# Shaping an antibody against a multiphosphoryl transfer protein

The surface this antibody Fv covers combines helices bearing exposed arginines, a hydrophobic patch, and a loop displaying tyrosine and histidine. It belongs to a multiphosphoryl transfer protein from unclassified Chloroflexota, possibly a single domain of it.

Target: MTSHDLVFRDRYGLHPRAAMRIQQTAGAFRSRVTIQSVTAGGAPVEARSMISLVSAGIRQGDTIRLAAEGEDEAAAVAALRALIEQGVCHP

Starting antibody: VH: DVQLVESGGGLVQPGGSRKLSCAASGFTLGDYDMHWVRQAPEMGLEWVAYIDDGLGYTYYGDTVKGRFTISRDNPKNTLFLQMTSLRSEDTAMYYCAREDDDDDDDLEEMVYWGQGTSVTVSS VL: NIMLTQSPSSLAVSAGERVTMSCKSTQSFTSKSFGYIFLAWYQQKPGQSPKLLIYWASKRYSGVPDRFTGSGSGTDFTLTINSVQPEDLAVYYCHQPILPKTFGGGTKLEIK

Here is the predicted structure of the unmutated complex.
Amino acid sequence: MTSHDLVFRDRYGLHPRAAMRIQQTAGAFRSRVTIQSVTAGGAPVEARSMISLVSAGIRQGDTIRLAAEGEDEAAAVAALRALIEQGVCHP
Amino acid sequence: DVQLVESGGGLVQPGGSRKLSCAASGFTLGDYDMHWVRQAPEMGLEWVAYIDDGLGYTYYGDTVKGRFTISRDNPKNTLFLQMTSLRSEDTAMYYCAREDDDDDDDLEEMVYWGQGTSVTVSS
Amino acid sequence: NIMLTQSPSSLAVSAGERVTMSCKSTQSFTSKSFGYIFLAWYQQKPGQSPKLLIYWASKRYSGVPDRFTGSGSGTDFTLTINSVQPEDLAVYYCHQPILPKTFGGGTKLEIK
Repeated sequence: MTSHDLVFRDRYGLHPRAAMRIQQTAGAFRSRVTIQSVTAGGAPVEARSMISLVSAGIRQGDTIRLAAEGEDEAAAVAALRALIEQGVCHP
Repeated sequence: DVQLVESGGGLVQPGGSRKLSCAASGFTLGDYDMHWVRQAPEMGLEWVAYIDDGLGYTYYGDTVKGRFTISRDNPKNTLFLQMTSLRSEDTAMYYCAREDDDDDDDLEEMVYWGQGTSVTVSS
Repeated sequence: NIMLTQSPSSLAVSAGERVTMSCKSTQSFTSKSFGYIFLAWYQQKPGQSPKLLIYWASKRYSGVPDRFTGSGSGTDFTLTINSVQPEDLAVYYCHQPILPKTFGGGTKLEIK
């Protein structure tokens, strides 16, 4: 398992378009990817579930925990980290 | 000014194929998220397909997945819906639509719509 | 999939009356913590393409008259027309953008 904590930067938080892009990126990997709000607490959510992502309540400026487990876990975390650090939809 | 004009509808036999076109003017089609939405006679609206800006990833409604393909030709500024294995329940008015922003708001909603093109699937 | 159920299916009122129509979702999908609720309302007049009225549950799109007011959160949403005008004859649809995107079944408004 590989994990990384980072700040969520998208102006609208984890809104439906951001969830689509995160799901799309996670779907390119074989590893199981989760996102958890460190700021709000709560359980990790599956990055391939758009309704779970939107419902997590992640806002601009929240600290999140990105985690992946599988053969390509490091690449999955790196790709999602790059996407999220740039603001997903709204840099 | 933004305009969308659908064409390519008409009468098709069950099991047949048809390709719809949506000619865009007043904007660069590849810069915007685009949709197809349909409306069967005396029925409500049903979202059919979506193509995002940029890399052009595509998404489909469950009732058309595997049978319909959304695509675009950016040099021609035209959106397409390729329909195959047509069924009577695919009979509808087909609209193309573009998303937009309102003063930098990301609405994630369809603001510009064409007039629609009618597809009838009948023997 | 998120289903949207609208009620009533139709209603008729006189011009100047207030109307309220309902949209209910099968799941709560709103991100209450950042104040954006991705639920929209569309108007479709006879023989016309749909037109966006309200986004984010309550924000009027540019050019939409003040008489249209959206409200609600969680699973329960309403569209209110404060003083109905003859040109408001239409079917009204709610919509949500989480894939697969879905519309409600519509509420037909008639003017007596």

H: and L: mark the antibody's heavy and light chains, and target residues have no prefix. Numbering is sequential along each chain, not an antibody scheme. All structures and outcomes here are computed predictions, not measurements.

Initially, acidic heavy-chain residues meet R17 and R21, while the light chain covers P16, M50 and V54. Each mutant is made from, and compared with, the best design so far: the incumbent.

## H:D33S, H:E108R and L:L99V

What happens when two heavy-chain acids become serine and arginine, and a CDR-L3 leucine shrinks?

Result: The modelled interface deteriorates sharply. In the incumbent, H:D33 forms a salt bridge with R17, H:E108 hydrogen-bonds to H15 and the R17 backbone, and L:L99 touches M20 and M50. The mutant cannot be placed reliably, so repulsion between the new arginine and R17 is only a plausible explanation.

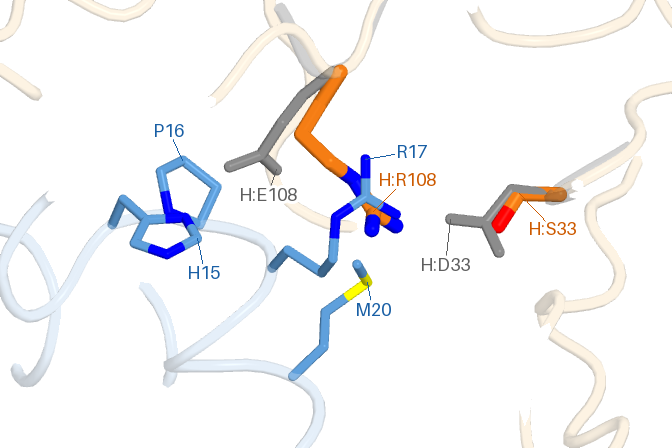
H:E108R and H:D33S, overlaid on the incumbent's pose near H15, P16, R17 and M20, with old side chains gray, new ones orange and target residues blue. These views use one predicted model apiece and draw its polar contacts as dashes; the description keeps to bonds found in a majority of the models.

## H:G54K and H:Y57N

How does CDR-H2 respond to a lysine and an asparagine?

Result: The modelled interface holds level, and the incumbent stays. Unlike glycine, H:K54 reaches the target, hydrogen-bonding to the backbone of G87 and V88. It also brings positive charge against R21, which may offset that gain. H:N57 lies against Q24, as tyrosine does.

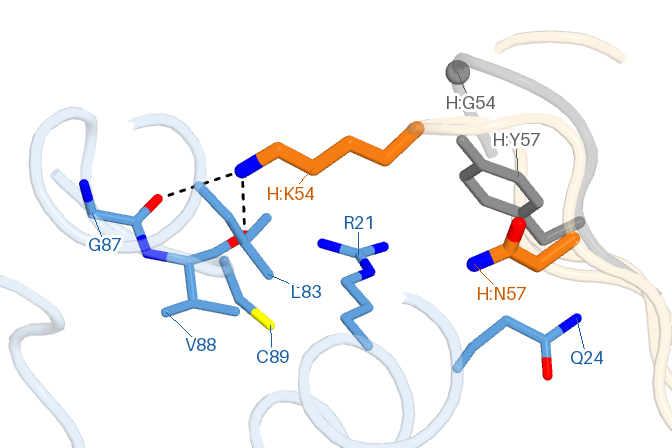
H:G54K and H:Y57N near R21, Q24, G87 and V88, with the old binder overlaid on the new pose.

## H:E99D, H:E109D and L:A57P

Does it matter if two CDR-H3 acids shorten and CDR-L2 takes a proline?

Result: It does, and the modelled interface deteriorates. H:D99 keeps the salt bridge to R17, and the other two positions make no stable contact before or after. The cost may be indirect: H:D106 loses hydrogen bonds to Y12 and H90, and L:W56 leaves Y12.

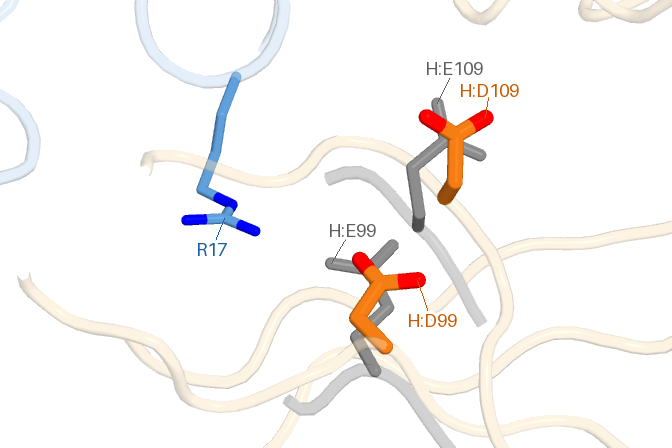
H:E99D and H:E109D, shown with R17.

## L:F38Y and L:K101F

What comes of adding a hydroxyl in CDR-L1 and exchanging a CDR-L3 lysine for phenylalanine?

Result: The modelled interface improves, and both changes carry forward. L:F101 rests against R17 and M20, where lysine makes no lasting contact. L:Y38 adds V54 to its contacts with H15 and P16. A neutral ring probably suits this arginine and methionine better than a positive charge does, though neither change is tested alone.

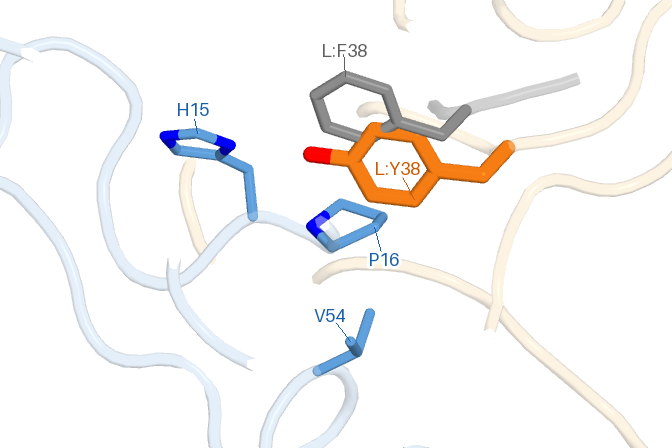
L:F38Y beside H15, P16 and V54.

## H:Y59F, L:S33Q, L:Y38F and L:L99I

What if two tyrosines lose their hydroxyls, CDR-L1 takes a glutamine and CDR-L3 an isoleucine?

Result: A large deterioration of the modelled interface follows. In CDR-H2, H:F59 touches Q24 but lacks the hydroxyl that hydrogen-bonds to it. L:F38 loses H15, L:Q33 only grazes the target, and L:I99 retains both methionines. The missing hydroxyls are reasonable suspects among the four changes.

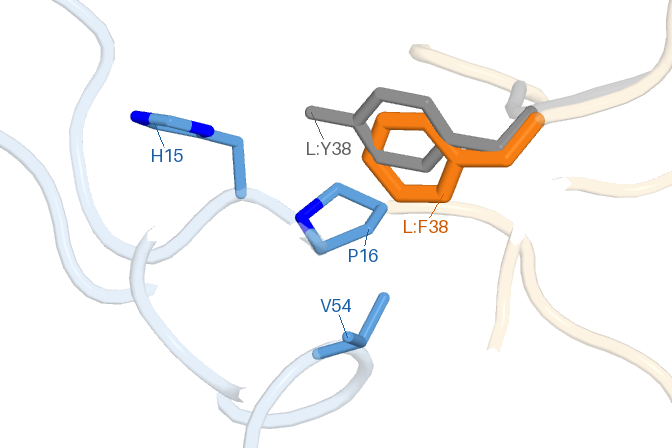
L:Y38F with H15, P16 and V54.

## H:Y57N, L:S33A and L:F34N

How do asparagines fare in place of CDR-H2 and CDR-L1 rings, with alanine replacing a serine?

Result: The modelled interface improves, making this mutant the incumbent. L:A33 settles against G13 and L14, whereas serine only brushes G57. L:N34 replaces a ring that is by now disengaged and hydrogen-bonds to the Y12 backbone. H:N57 keeps the contact with Q24. A closer fit to the target's loop may outweigh the packing lost at V54.

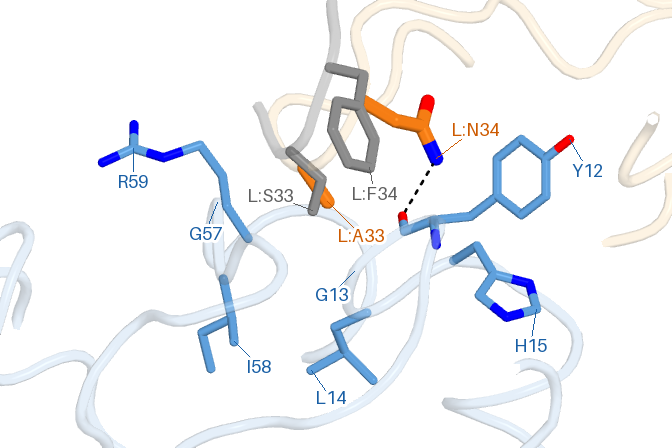
L:S33A and L:F34N near Y12, G13, L14 and G57.

## H:E99D, H:E108D and L:I98R

What do shorter CDR-H3 acids and a CDR-L3 arginine bring?

Result: The modelled interface deteriorates greatly. H:D99 still pairs with R17, but H:D108 loses glutamate's hydrogen bond to H15 and its contact with P16, suggesting that reach matters as well as charge. L:R98 puts a charge against hydrophobic P16, M50 and V54, probably another cost.

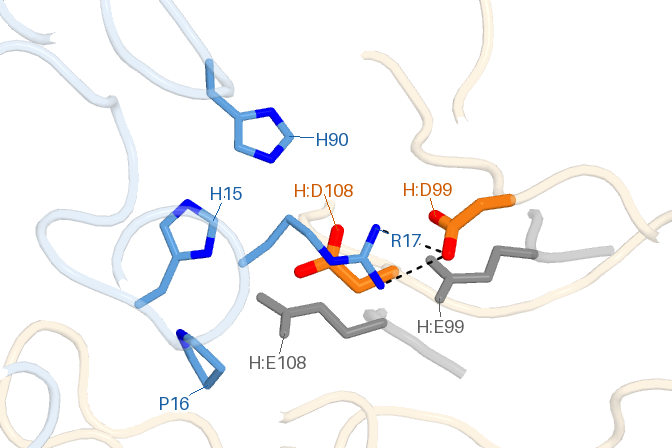
H:E108D and H:E99D with H15, P16, R17 and H90.

## H:D105Q and L:P97W

Does glutamine in CDR-H3, paired with tryptophan in CDR-L3, shift the balance?

Result: The modelled interface is essentially unchanged, so neither change is kept. Where proline only skims P16, L:W97 spreads across P16, R17, M20 and M50. H:Q105 gives up a faint contact with Y12. Hydrogen bonds lost elsewhere, at M20 and R11, may cancel the added packing.

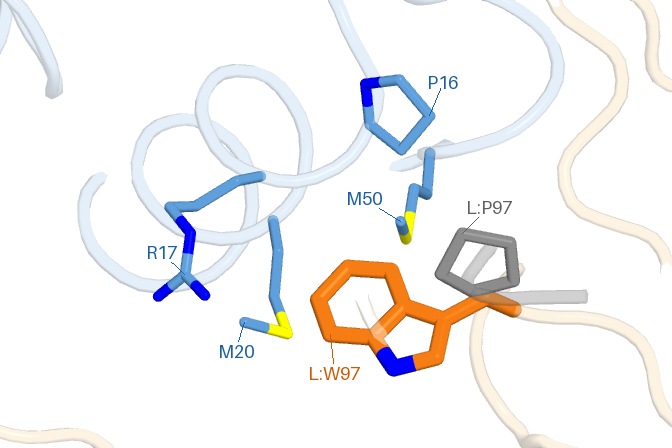
L:P97W among P16, R17, M20 and M50.

## H:N57S, L:A33Q and L:Y38F

What follows from serine in CDR-H2 with glutamine and phenylalanine in CDR-L1?

Result: This time the modelled interface deteriorates. H:S57 gains a hydrogen bond to Q24 and L:F38 adds H15 and V54, but L:Q33 leaves G13 and L14 for G57, and H:D106 loses H15. Glutamine may be too large for alanine's niche.

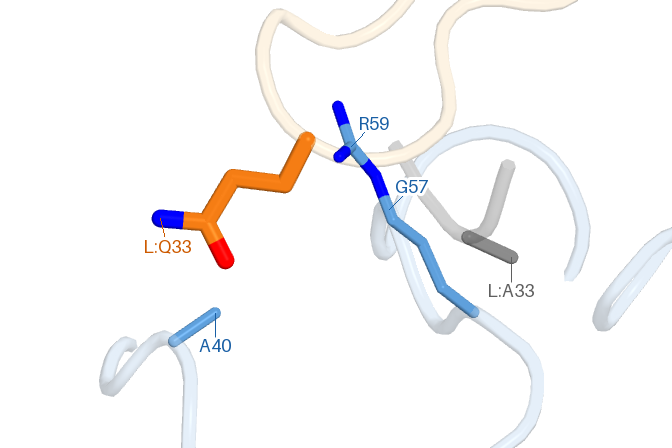
L:A33Q near A40, G57 and R59, with the old binder overlaid on the new pose.

## H:Y50F and H:D104F

How does phenylalanine perform in both CDR-H2 and CDR-H3?

Result: The modelled interface stays about level, and the incumbent remains. H:F50 gives up a hydrogen bond to R17 but still lies against R17 and M20. H:F104 preserves the bond to Y12, which uses the antibody's backbone and so need not depend on the side chain.

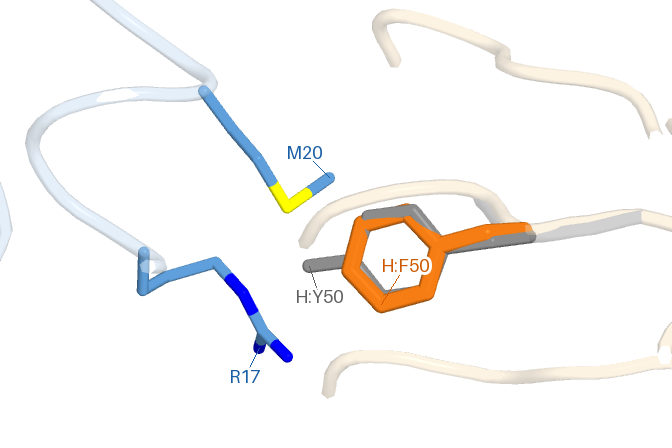
H:Y50F beside R17 and M20.

## H:Y50D and H:Y59E

What happens when two CDR-H2 tyrosines become acids?

Result: The modelled interface deteriorates severely. H:D50 gains a salt bridge to R17 but loses M20. H:E59 holds Q24 yet drops the hydrogen bond to the M20 backbone, and L:F101 also leaves M20. The extra charge pairing apparently cannot repay the combined disruption around this methionine.

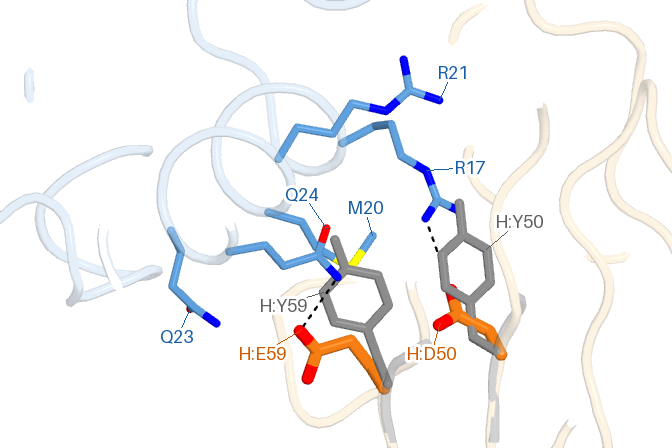
H:Y59E and H:Y50D near R17, M20 and Q24.

## H:D33N and L:Y38K

What is the effect of neutralizing a CDR-H1 acid and placing lysine in CDR-L1?

Result: Together they make the modelled interface deteriorate. H:N33 trades the R17 salt bridge for a glancing contact. L:K38 still touches P16, but its charge probably suits this arginine-rich surface poorly.

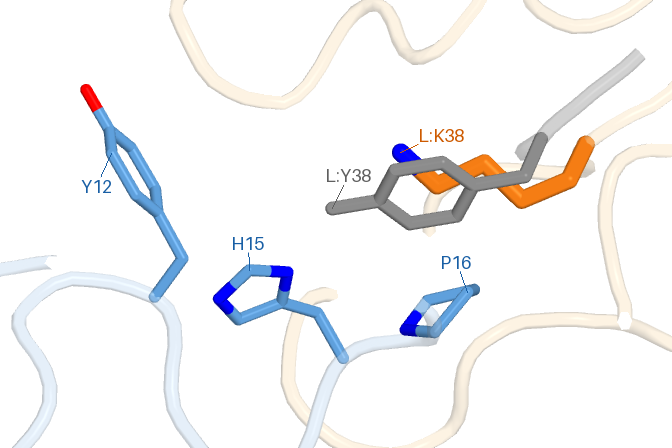
L:Y38K with Y12, H15 and P16.

## H:N57F and L:Y38D

What if CDR-H2 gains a ring while CDR-L1 trades one for an acid?

Result: The modelled interface deteriorates markedly. H:F57 adds R21 to its Q24 contact, and L:D38 still meets P16, so the direct contacts do not explain the drop. Burying a carboxylate against proline may be costly, as may the departure of L:N34 from Y12.

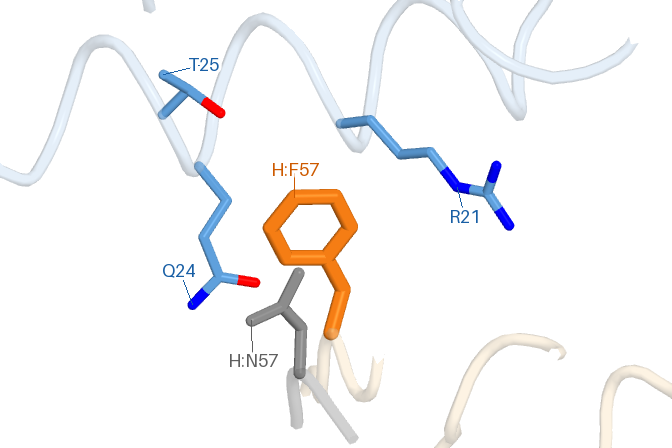
H:N57F beside R21, Q24 and T25.

## H:N57V, L:Y36K and L:I98L

How do valine in CDR-H2, lysine in CDR-L1 and leucine in CDR-L3 work together?

Result: There is a steep deterioration in the modelled interface. H:V57 retains Q24, and L:L98 adds I51 and V54. However, L:K36 loses tyrosine's packing against Y12, and H:D106 stops packing there too. Uncovering Y12 may contribute.

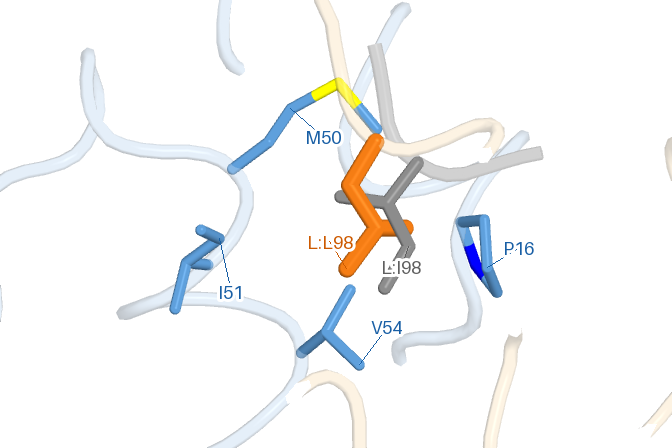
L:I98L among P16, M50, I51 and V54.

## H:D53Q, H:G54K, H:Y59N and L:N34Y

Where does a reworked CDR-H2 lead when combined with tyrosine in CDR-L1?

Result: The modelled interface improves, and all four changes enter the incumbent. H:K54 again bonds to the backbone of G87 and V88. H:Q53 surrenders the R21 salt bridge, but H:D33 and H:D52 take over, perhaps making the nearby lysine easier to accommodate. H:N59 leaves M20 while keeping its bond to Q24. L:Y34 spans Y12 and R59, hydrogen-bonding to the backbone of Q60 instead of Y12. No single change can be credited.

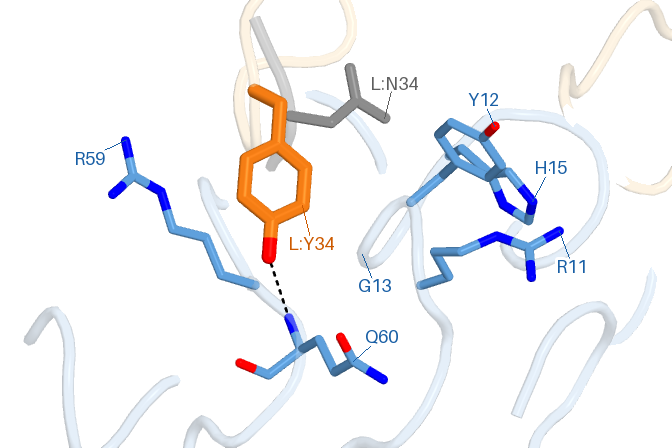
L:N34Y near Y12, R59 and Q60.

## H:Y50E, H:D104S, L:Y36T and L:L99F

What results when two tyrosines become glutamate and threonine, with serine entering CDR-H3 and phenylalanine CDR-L3?

Result: The modelled interface neither improves nor deteriorates appreciably, and the incumbent stands. H:E50 exchanges packing for a salt bridge with R17, H:S104 and L:T36 disengage from Y12, and L:F99 keeps M20 but not M50. New charge pairing at R17, including from H:D52, may balance the losses.

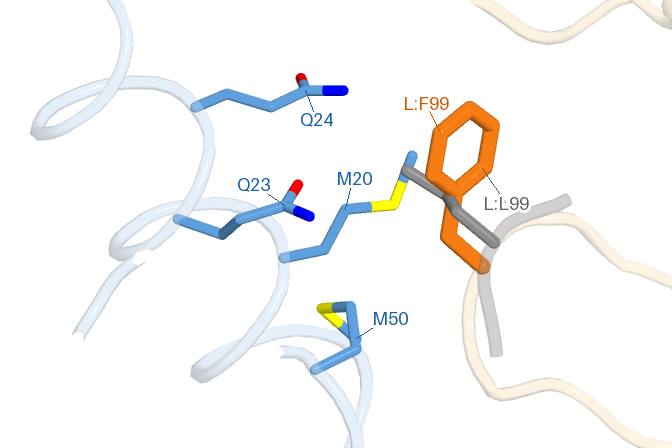
L:L99F with M20, Q23, Q24 and M50.

## L:Y34N, L:Y36K, L:I98A and L:L99V

What about replacing two CDR-L1 rings and trimming two CDR-L3 side chains?

Result: The modelled interface deteriorates. L:N34 returns to the Y12 backbone at the expense of R59 and Q60, and L:K36 leaves Y12. L:A98 keeps only P16, while L:V99 loses both methionines. The shorter side chains seem unable to cover the hydrophobic patch.

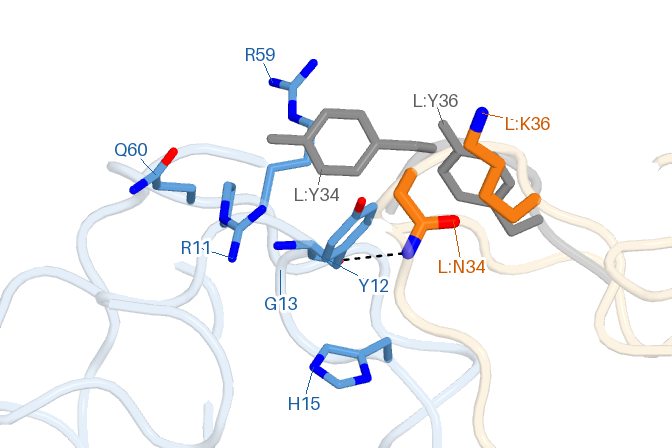
L:Y34N and L:Y36K near Y12, R59 and Q60.

## What this target wants from a binder

The best design carries H:D53Q, H:G54K, H:Y57N, H:Y59N, L:S33A, L:F34Y, L:F38Y and L:K101F. Its interface is confidently modelled and predicted to be far better than the starting one.

Final antibody: VH: DVQLVESGGGLVQPGGSRKLSCAASGFTLGDYDMHWVRQAPEMGLEWVAYIDQKLGNTNYGDTVKGRFTISRDNPKNTLFLQMTSLRSEDTAMYYCAREDDDDDDDLEEMVYWGQGTSVTVSS VL: NIMLTQSPSSLAVSAGERVTMSCKSTQSFTSKAYGYIYLAWYQQKPGQSPKLLIYWASKRYSGVPDRFTGSGSGTDFTLTINSVQPEDLAVYYCHQPILPFTFGGGTKLEIK

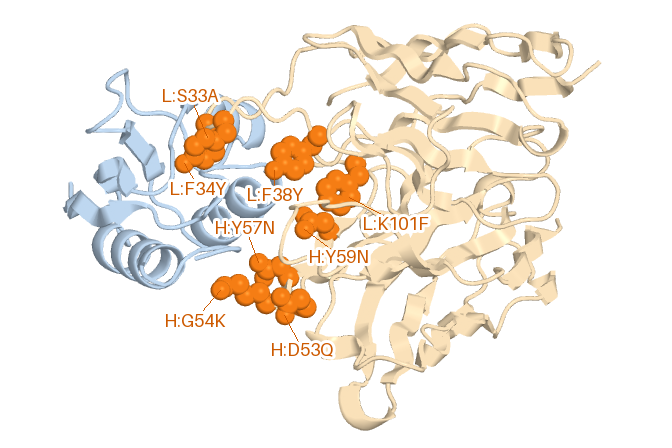
The final complex, with the target pale blue, the antibody pale orange and side chains that differ from the start as orange spheres.

The predictions favor acids around R17 and R21, namely H:D33, H:D52, H:E99 and H:E108, with H:D106 bonding to H15 and H90. Over P16, M20 and M50 they favor substantial, uncharged side chains: L:Y38, L:I98, L:L99 and L:F101. H:Y50 is more negotiable, since mutants with phenylalanine or glutamate there hold level.

Around this core, the preferred design places asparagines H:N57 and H:N59 against Q24, keeps L:A33 small, and reaches exposed target backbone with H:K54 and L:Y34.

The predictions disfavor removing or shortening the acids at H:33, H:99 and H:108, putting charges at L:36, L:38 or L:98, and trimming the hydrophobic residues of CDR-L3. Because every mutant combines changes, each of these preferences remains an inference.